The target is the RNase III domain of ribonuclease 3 from Wigglesworthia glossinidia brevipalpis, a member of a family that cuts double-stranded RNA. The site consists mainly of two loops and the beginning of a helix.

Target sequence: FNKLQKKMGYLFHNNIILKQALTHRSFSSKNNERLEFLGDSILNYIISDALYNNFTNIPEGKLSQMRSYLVRGNTLAEIAREFCLGDYLILGIGEVKTGGKNRDSILSNAMEAIIGGIFLDSN

Starting antibody Fv: VH: QITLKESGPTLVKPTQTLTLTCTVSGFSLTEDGVHWIRQPPGKALEWLGVIYYNGDKEYNAAFMSRLTITKDNSKNQVVLTMNNMDPVDTATYYCARLFGPPYAFAYWGQGTLVTVSS VL: DIQMTQSPSSLSASVGDRVTITCKASQDIDDDLAWYQQKPGKAPKLLIYDASKRATGVPDRFSGSGYGTDFTFTISSLQPEDIATYFCQQGYSGPFTFGQGTKLEIK

In silico complex, binder last:
């Protein structure tokens, strides 16, 4: 986990939270689904704040389109691949067998879960 | 403390069905899965299969035609059933819990030797 | 299935010796390799995971290295209590597979 944390630029105080953020529902009931739920909201807030402050003359409808593009699953999956996140995922054997380490939806959900985890771990 | 313990018959006749029970404590079967692994005398360990927290199962293809894994969450029990036993199935049978993300087995039962002979 | 080949199959050494055991995977498994110690009549005990990381409570004399297909397990100074059979195990993909083991004896 230390290599991943250095790539992300955040060191977890409670590594149990990071482990849970990396755990897919195929492996354990202590998985990342609730962290993903939290992280989705936090990500949308952060991106909305950045767009609002950087594009002062853009109407709301366009800002919403820009936000939707930036937070969509395939964008998050691309970022996850830059961190080699697939190497740290905790999946059930059946999910690994079907290529789950490289699946966009699993990668994007784990990225949102990590964001939710950082929020809880940091405050 | 996490523990697993195998129980069941130690002698089975050829063609009979083996039924083994793994009793767990220190964790809930609604949280994590349990694996079955066997070791024939003097030979390598063989992974048999897993039942996950939600009831999903994966079997080793070499055994899946005669292997069934079930569980009872309220009793903390996982049950291995293996049909049509043969003398080559003589082995020590273990239940174990996987330590992810390295996918290594950190928790093992003591094992039970099952001998298949007439 | 991923085949795990250990060598040697047995090894005899003196207390204080450096002992080396190798494990070869039939395909690239990254660092998803574990090493176990098994004493007669006992369940396996996890010693090393991720090829090189010691499990909790495992003495410093036990170490592992490797990546890809070739892996090494080392006991830096053999102790009398280290008499056991040692196995590697790949955790890269199911079915999980094990080496046939190396039986370690004291001269």
């Amino acid at each position: 986990f230390n290599k991943l944390q250095k790539k992300m630029g955040y060191l977890f105080h409670n590594n149990i939270i990071l482990k849970q953020a990396l755990t897919h529902r195929s492996f354990s009931s202590k998985n990342n689904e609730r962290l993903e739920f939290l992280g989705d909201s936090i990500l949308n807030y952060i991106i909305s704040d950045a767009l609002y402050n950087n594009f002062t003359n853009i109407p709301e409808g366009k800002l919403s389109q820009m936000r939707s593009y930036l937070v969509r699953g395939n964008t998050l999956a691309e970022i996850a691949r830059e961190f080699c996140l697939g190497d740290y995922l905790i999946l059930g054997i059946g999910e690994v067998k079907t290529g789950g380490k490289n699946r966009d939806s699993i990668l994007s959900n784990a990225m949102e879960a990590i964001i939710g985890g950082i929020f809880l771990d940091s405050n | 403390q996490i523990t697993l313990k195998e129980s069941g018959p130690t002698l089975v006749k050829p063609t009979q069905t083996l039924t083994l029970t793994c009793t767990v404590s220190g964790f809930s079967l609604t949280e994590d899965g349990v694996h079955w692994i066997r070791q024939p005398p003097g030979k390598a360990l063989e992974w048999l299969g897993v039942i996950y927290y939600n009831g999903d199962k994966e079997y080793n293809a070499a055994f899946m035609s005669r292997l069934t894994i079930t569980k009872d969450n309220s009793k903390n029990q996982v049950v291995l059933t293996m049909n049509n036993m043969d003398p080559v199935d003589t082995a020590t049978y273990y239940c174990a819990r996987l330590f992810g993300p390295p996918y290594a087995f950190a928790y093992w039962g003591q094992g039970t030797l099952v001998t298949v002979s007439s | 299935d991923i085949q795990m080949t250990q060598s040697p199959s047995s090894l005899s050494a003196s207390v204080g010796d450096r002992v080396t055991i190798t494990c070869k995977a039939s395909q690239d498994i990254d660092d998803d390799l574990a090493w176990y110690q098994q004493k007669p009549g006992k369940a396996p005990k996890l010693l090393i995971y991720d090829a090189s990381k010691r499990a909790t409570g495992v003495p410093d004399r036990f170490s592992g290295s490797g990546y890809g297909t070739d892996f090494t397990f080392t006991i830096s100074s053999l102790q009398p209590e280290d008499i056991a059979t040692y196995f590697c195990q790949q955790g890269y993909s199911g079915p999980f597979t094990f080496g046939q083991g190396t039986k370690l004896e004291i001269k």

Numbering is sequential along each chain. Binder residues are marked VH or VL, and unmarked residues belong to the target. One side of the site runs from Arg25 to Asn31, with Phe27 beside Ser28, Ser29 and Lys30. The other runs from Leu89 to Lys97, mixing glycines with hydrophobic residues such as Ile93. Every structure and outcome here reflects a computed view of the interface, and none was measured in a lab. Each variant was made from the best design so far, called the parent.

The first variant combined VH Glu31→Ile and VH Glu58→Arg. VH Glu31 had hydrogen-bonded through its backbone to Ser28 and Ser29 and formed a salt bridge with Lys30, while VH Glu58 lay against Gly94 and paired with Lys97. It scored far below the parent and could not be placed reliably on the target. Removing both acids and putting a positive charge near Lys97 probably suited these lysines poorly.

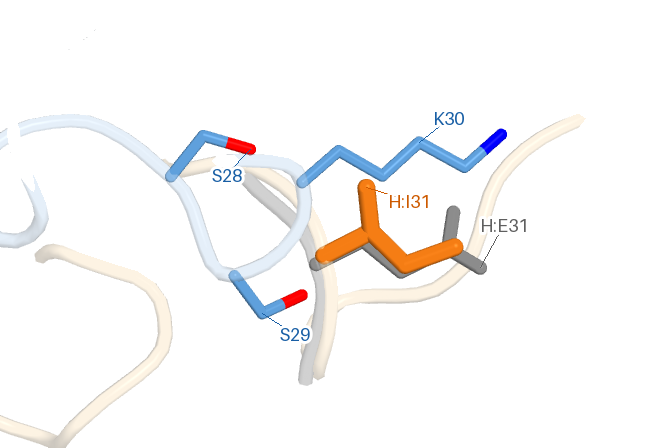
VH Glu31→Ile beside Ser28, Ser29 and Lys30, with the old side chain gray, the new one orange and target residues blue. Dashes in these pictures mark polar contacts in a single prediction; the description keeps to bonds found in a majority of the models.

Next came VH Glu31→Asp, shortening the partner of Lys30, and VH Leu98→Pro, replacing a side chain that rested on Phe27. The pair was predicted to boost binding and became the parent. VH Asp31 kept the backbone bonds and traded the salt bridge for a hydrogen bond to Ser29. VH Pro98 only grazed Phe27, but VH Pro102 now packed against it. The shorter acid may fit the serine loop, or the proline may shape CDR-H3 favorably.

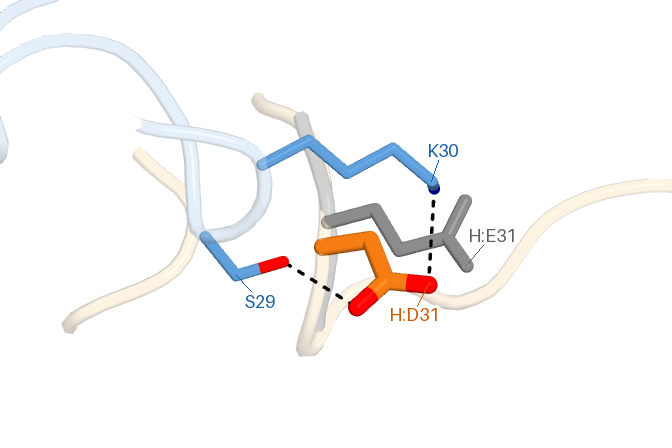
VH Glu31→Asp beside Ser29 and Lys30.

The third variant carried VH Val50→Leu, VH Tyr53→Gln and VH Tyr103→Ile. The valine had just brushed Ile93. VH Tyr53 had covered Phe27 through Ser29 and bonded to the Arg25 backbone, and VH Tyr103 had touched Phe27 and Ile93 while bonding to the Leu91 and Ile93 backbones. Predicted binding fell sharply, with no dependable pose. Losing two rings that combined packing with hydrogen bonding is a plausible cause.

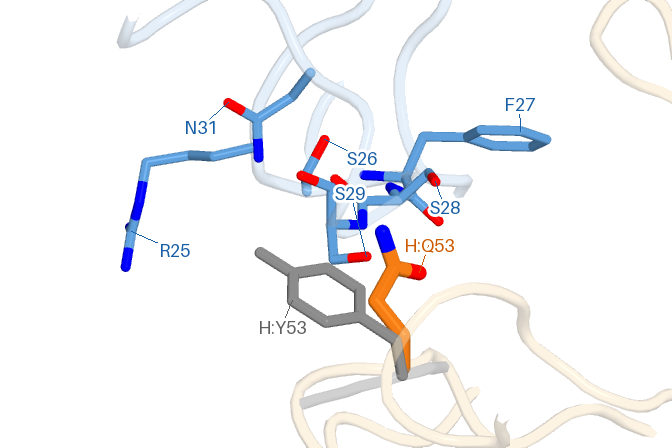
VH Tyr53→Gln near Arg25 through Ser29, with the variant laid onto the parent's pose.

VH Asp32→Glu, VH Tyr53→Trp and VH Glu58→Tyr followed. The aspartate had bonded to Ser28, the tyrosine lay along the Phe27 loop, and the glutamate contacted Ile93, Gly94 and Lys97. This variant scored above the parent and replaced it. VH Glu32 kept the Ser28 bond, and VH Trp53 kept the Arg25 bond while losing its packing on Phe27. VH Tyr58 lay across Ile93, Gly94 and Lys97, and the VL Gly94 backbone gained a bond to Lys97. Those contacts may have repaid the lost salt bridge, though no change was tested alone.

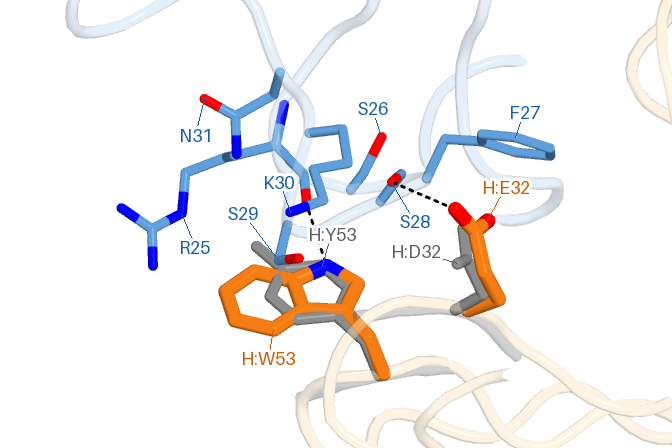
VH Tyr53→Trp and VH Asp32→Glu along Arg25 through Asn31.

The fifth variant made VH Tyr52→Gly, VL Asp30→Tyr and VL Tyr92→Phe. VH Tyr52 had sat against Phe27 and Gly92 and bonded to the Ile93 backbone. VL Asp30 lay near the like-charged Asp87, and VL Tyr92 skimmed Val96 and Lys101. The result ranked far below the parent, and its placement was uncertain. VH Tyr52 had spanned both sides of the site, so its loss likely outweighed any relief of charge repulsion.

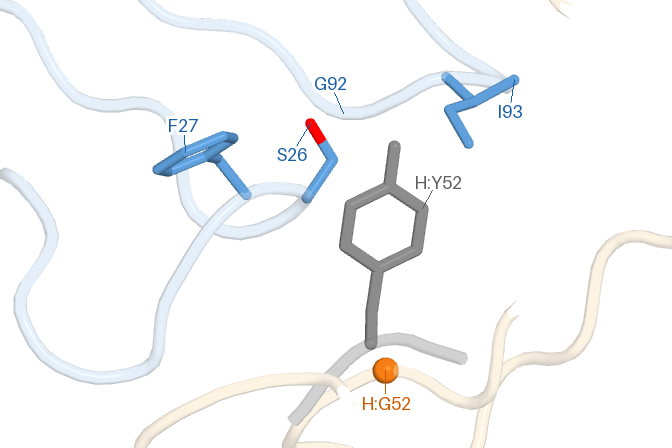
VH Tyr52→Gly near Phe27, Gly92 and Ile93.

VH Tyr52→Asn changed that same bridging residue, this time with VL Gly94→Arg, where the backbone had bonded to Lys97. This variant was predicted to bind much more weakly, and no convincing complex emerged. Asparagine can hydrogen-bond but probably lacks the ring's reach, and the arginine may have repelled Lys97.

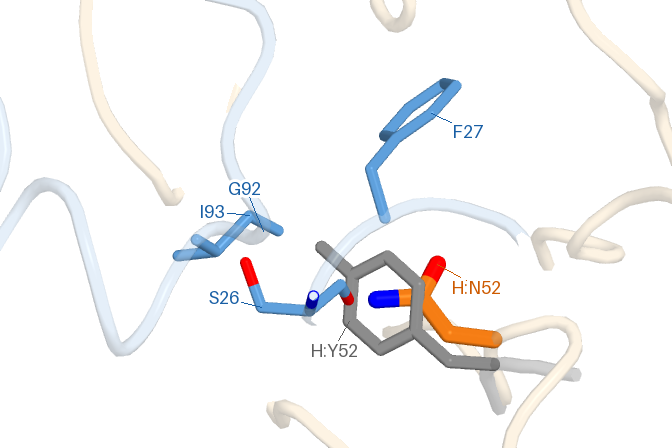
VH Tyr52→Asn near Phe27, Gly92 and Ile93, superimposed on the parent's pose.

The seventh variant joined VH Asp31→Ser, VH Tyr103→Phe and VL Phe96→Met. The old residues had touched, respectively, Ser28 through Lys30; Phe27, Leu91 and Ile93; and Ile93. It scored below the parent. VH Ser31 kept the backbone bonds but lost the additional one to Ser29, and VL Met96 still met Ile93. VH Phe103 packed against Ile93 and Val96 but had no hydroxyl to offer the target backbone. The missing hydrogen bonds are a reasonable explanation.

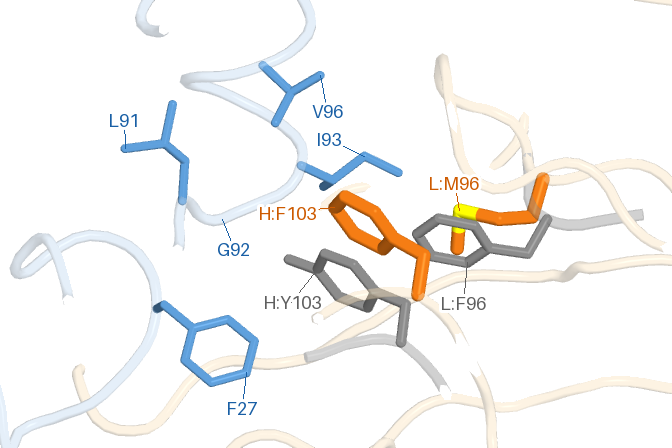
VH Tyr103→Phe and VL Phe96→Met near Phe27, Leu91, Ile93 and Val96.

Then came VH Glu32→Gly, VH Tyr52→Arg and VH Gly100→His. The glutamate had bonded to Ser28, the tyrosine linked Phe27 to Gly92 and Ile93, and the glycine backbone bonded to Lys19. Together they were predicted to diminish binding greatly, leaving no trustworthy pose. Arginine is probably a poor substitute for the bridging ring, although either other change could have contributed.

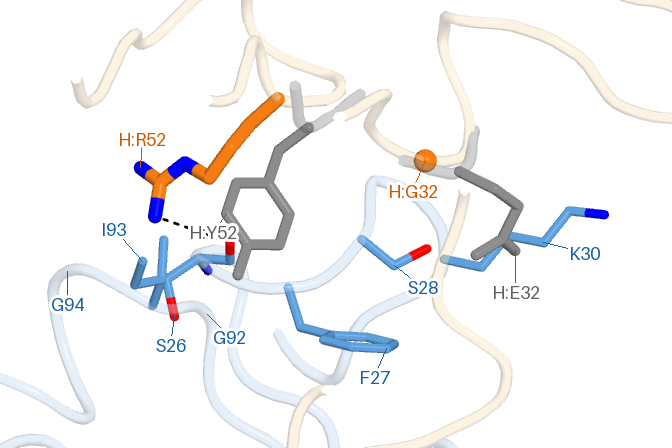
VH Tyr52→Arg and VH Glu32→Gly near Phe27, Ser28, Gly92 and Ile93.

The ninth variant paired two reversions, VH Trp53→Tyr and VH Pro98→Leu, with VH Tyr58→Asp. The tryptophan had contacted Arg25, Ser28 and Ser29, the proline grazed Phe27, and VH Tyr58 covered Ile93, Gly94 and Lys97. It fell far below the parent. Both restored residues packed against Phe27, but VH Tyr52 and VH Pro102 no longer did, and VH Asp58 made only a bond to the Gly94 backbone. Lost packing at VH position 58, or rearrangement around Phe27, may have been responsible.

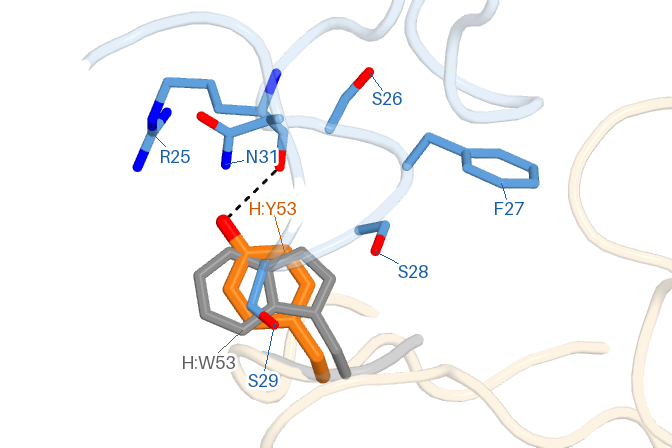
VH Trp53→Tyr beside Arg25 through Ser29.

In the tenth, VH Thr30→His and VH Glu32→Gln accompanied VH Pro102→Leu. The threonine had scarcely reached Ser29, the glutamate bonded to Ser28, and the proline rested on Phe27 and Ile90. Modelled binding was much weaker. VH His30 gained a backbone bond to Ser29, but VH Gln32 and VH Leu102 made only glancing contacts, and VH Tyr103 lost Ile93. VH Pro101 now met Lys19, Phe27 and Ile90, suggesting that CDR-H3 had shifted unfavorably.

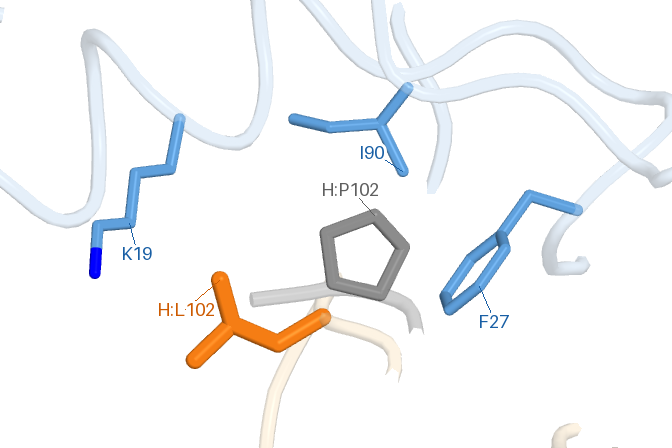
VH Pro102→Leu near Lys19, Phe27 and Ile90.

VH Gly100→Gln and VH Pro102→Ile confined the changes to CDR-H3, at the residues touching Lys19 and the Phe27 and Ile90 pair. This variant scored below the parent. The Lys19 bond disappeared, VH Ile102 found no stable contact, and VH Tyr103 again let go of Ile93. Glycine and proline probably support a loop shape that other residues cannot easily adopt.

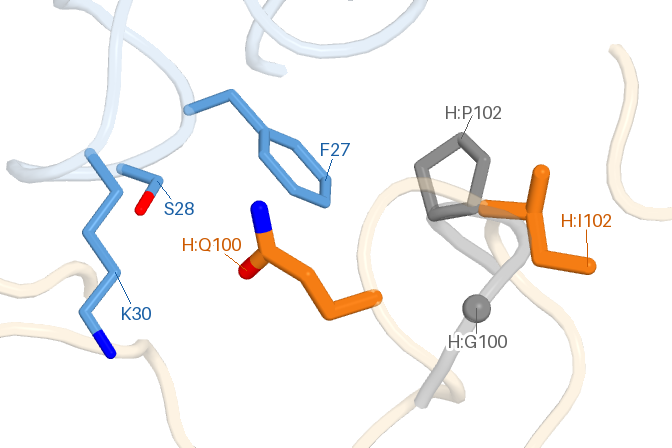
VH Gly100→Gln and VH Pro102→Ile near Phe27, Ser28 and Lys30, with the parent laid onto the new pose.

The twelfth variant contained VH Tyr103→Met, VL Lys53→Ile and VL Tyr92→Asp. VH Tyr103 had engaged Phe27, Leu91 and Ile93, whereas VL Lys53 only brushed Phe1, and VL Tyr92 skimmed Val96 and Lys101. The set was predicted to diminish binding. VH Met103 retained just the Phe27 contact, and VH Tyr58 and VL Gly94 both lost Lys97. As with phenylalanine, the absent hydroxyl may have mattered.

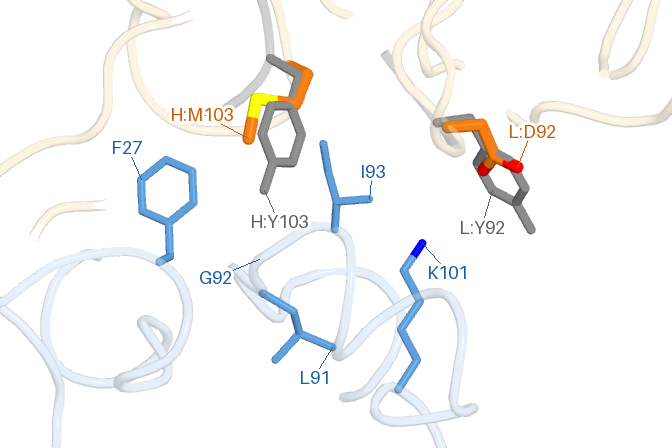
VH Tyr103→Met and VL Tyr92→Asp near Phe27, Leu91, Ile93 and Lys101.

VH Asp31→Pro, VH Tyr52→His and VH Tyr103→Leu altered the residue holding Ser28 and Ser29 and both tyrosines between Phe27 and Ile93. The variant landed far below the parent, without a reliable pose. Proline lacks a backbone NH, histidine is shorter than tyrosine, and leucine has no hydroxyl, so each could have disrupted hydrogen bonding.

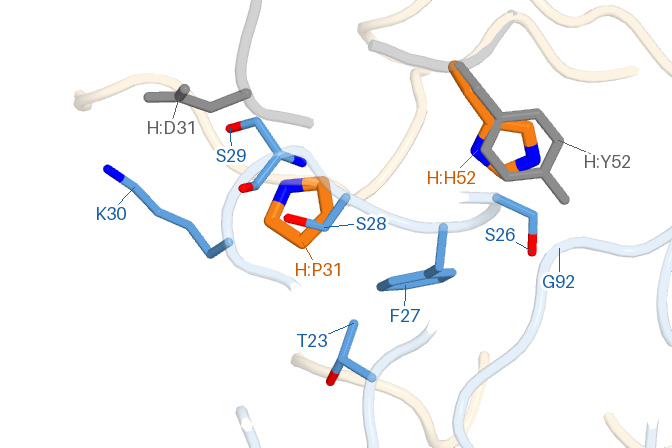
VH Tyr52→His and VH Asp31→Pro near Ser26 through Lys30 and Gly92, overlaid on the parent's pose.

The next variant brought together VH Trp53→Tyr, VH Ala106→Asp and VL Ser93→Asp. The tryptophan had touched Arg25, Ser28 and Ser29, the alanine had no consistent contact, and the serine lightly touched Lys97. It was predicted to bind more tightly and became the parent. VL Asp93 formed a salt bridge with Lys97, VH Tyr53 added packing against Arg25 and Phe27, and the VH Phe99 backbone bonded to Lys19, although VH Tyr103 lost Ile93. The new charge pair and broader packing likely helped. VH Asp106 made no lasting contact, so its role is unexplained.

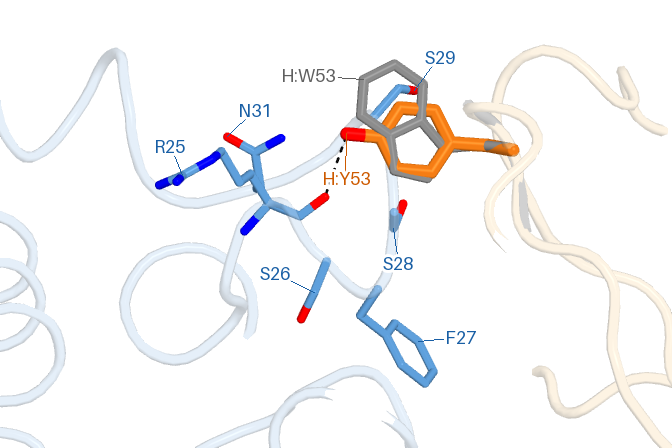
VH Trp53→Tyr alongside Arg25, Phe27, Ser28 and Ser29.

VH Val50→Ile, VH Asn54→Pro and VH Gly100→Ala were then tried. The first two positions had only grazed Ile93 and Arg25, respectively, and the glycine bonded to Lys19. The variant scored far below the parent. VH Ala100 kept that bond and VH Ile50 still brushed Ile93, while VH Pro54 had no stable contact and VH Tyr53 stopped packing against Arg25. These small differences do not explain so large a drop, though loop strain is possible.

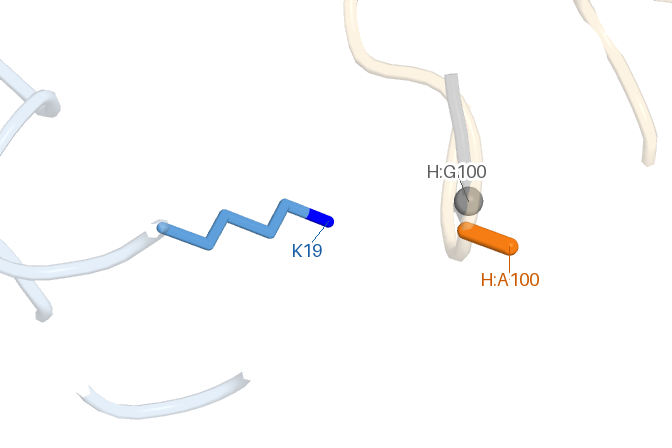
VH Gly100→Ala beside Lys19.

The best design overall was the fourteenth variant, which scored far above the start and had a confidently predicted interface. It carried VH Glu31→Asp, VH Asp32→Glu, VH Glu58→Tyr, VH Leu98→Pro, VH Ala106→Asp and VL Ser93→Asp.

Final sequence: VH: QITLKESGPTLVKPTQTLTLTCTVSGFSLTDEGVHWIRQPPGKALEWLGVIYYNGDKYYNAAFMSRLTITKDNSKNQVVLTMNNMDPVDTATYYCARPFGPPYAFDYWGQGTLVTVSS VL: DIQMTQSPSSLSASVGDRVTITCKASQDIDDDLAWYQQKPGKAPKLLIYDASKRATGVPDRFSGSGYGTDFTFTISSLQPEDIATYFCQQGYDGPFTFGQGTKLEIK

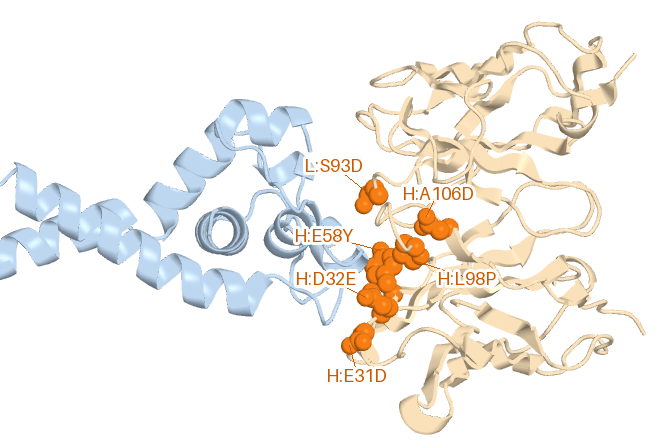
The final complex, with the target pale blue, the binder pale orange and side chains that differ from the start as orange spheres.

Because changes always came in groups, the preferences at single positions are inferences. The predictions favored aromatic residues that could also hydrogen-bond to the target backbone: tyrosine at VH 52 and VH 103, and tyrosine or tryptophan at VH 53. They favored aromatic cover for Ile93 from VH Trp47, VH Tyr58 and VL Phe96, acids at VH 31 and VH 32 facing Ser28 and Ser29, and another acid at VL 93 facing Lys97. In CDR-H3 they preferred VH Pro98, VH Gly100 and VH Pro102, probably for the shape presented to Lys19, Phe27 and Ile90. They argued against replacing VH Tyr52, removing the VH Tyr103 hydroxyl, adding bulk at VH 100 or VH 102, and placing positive charge near Lys97.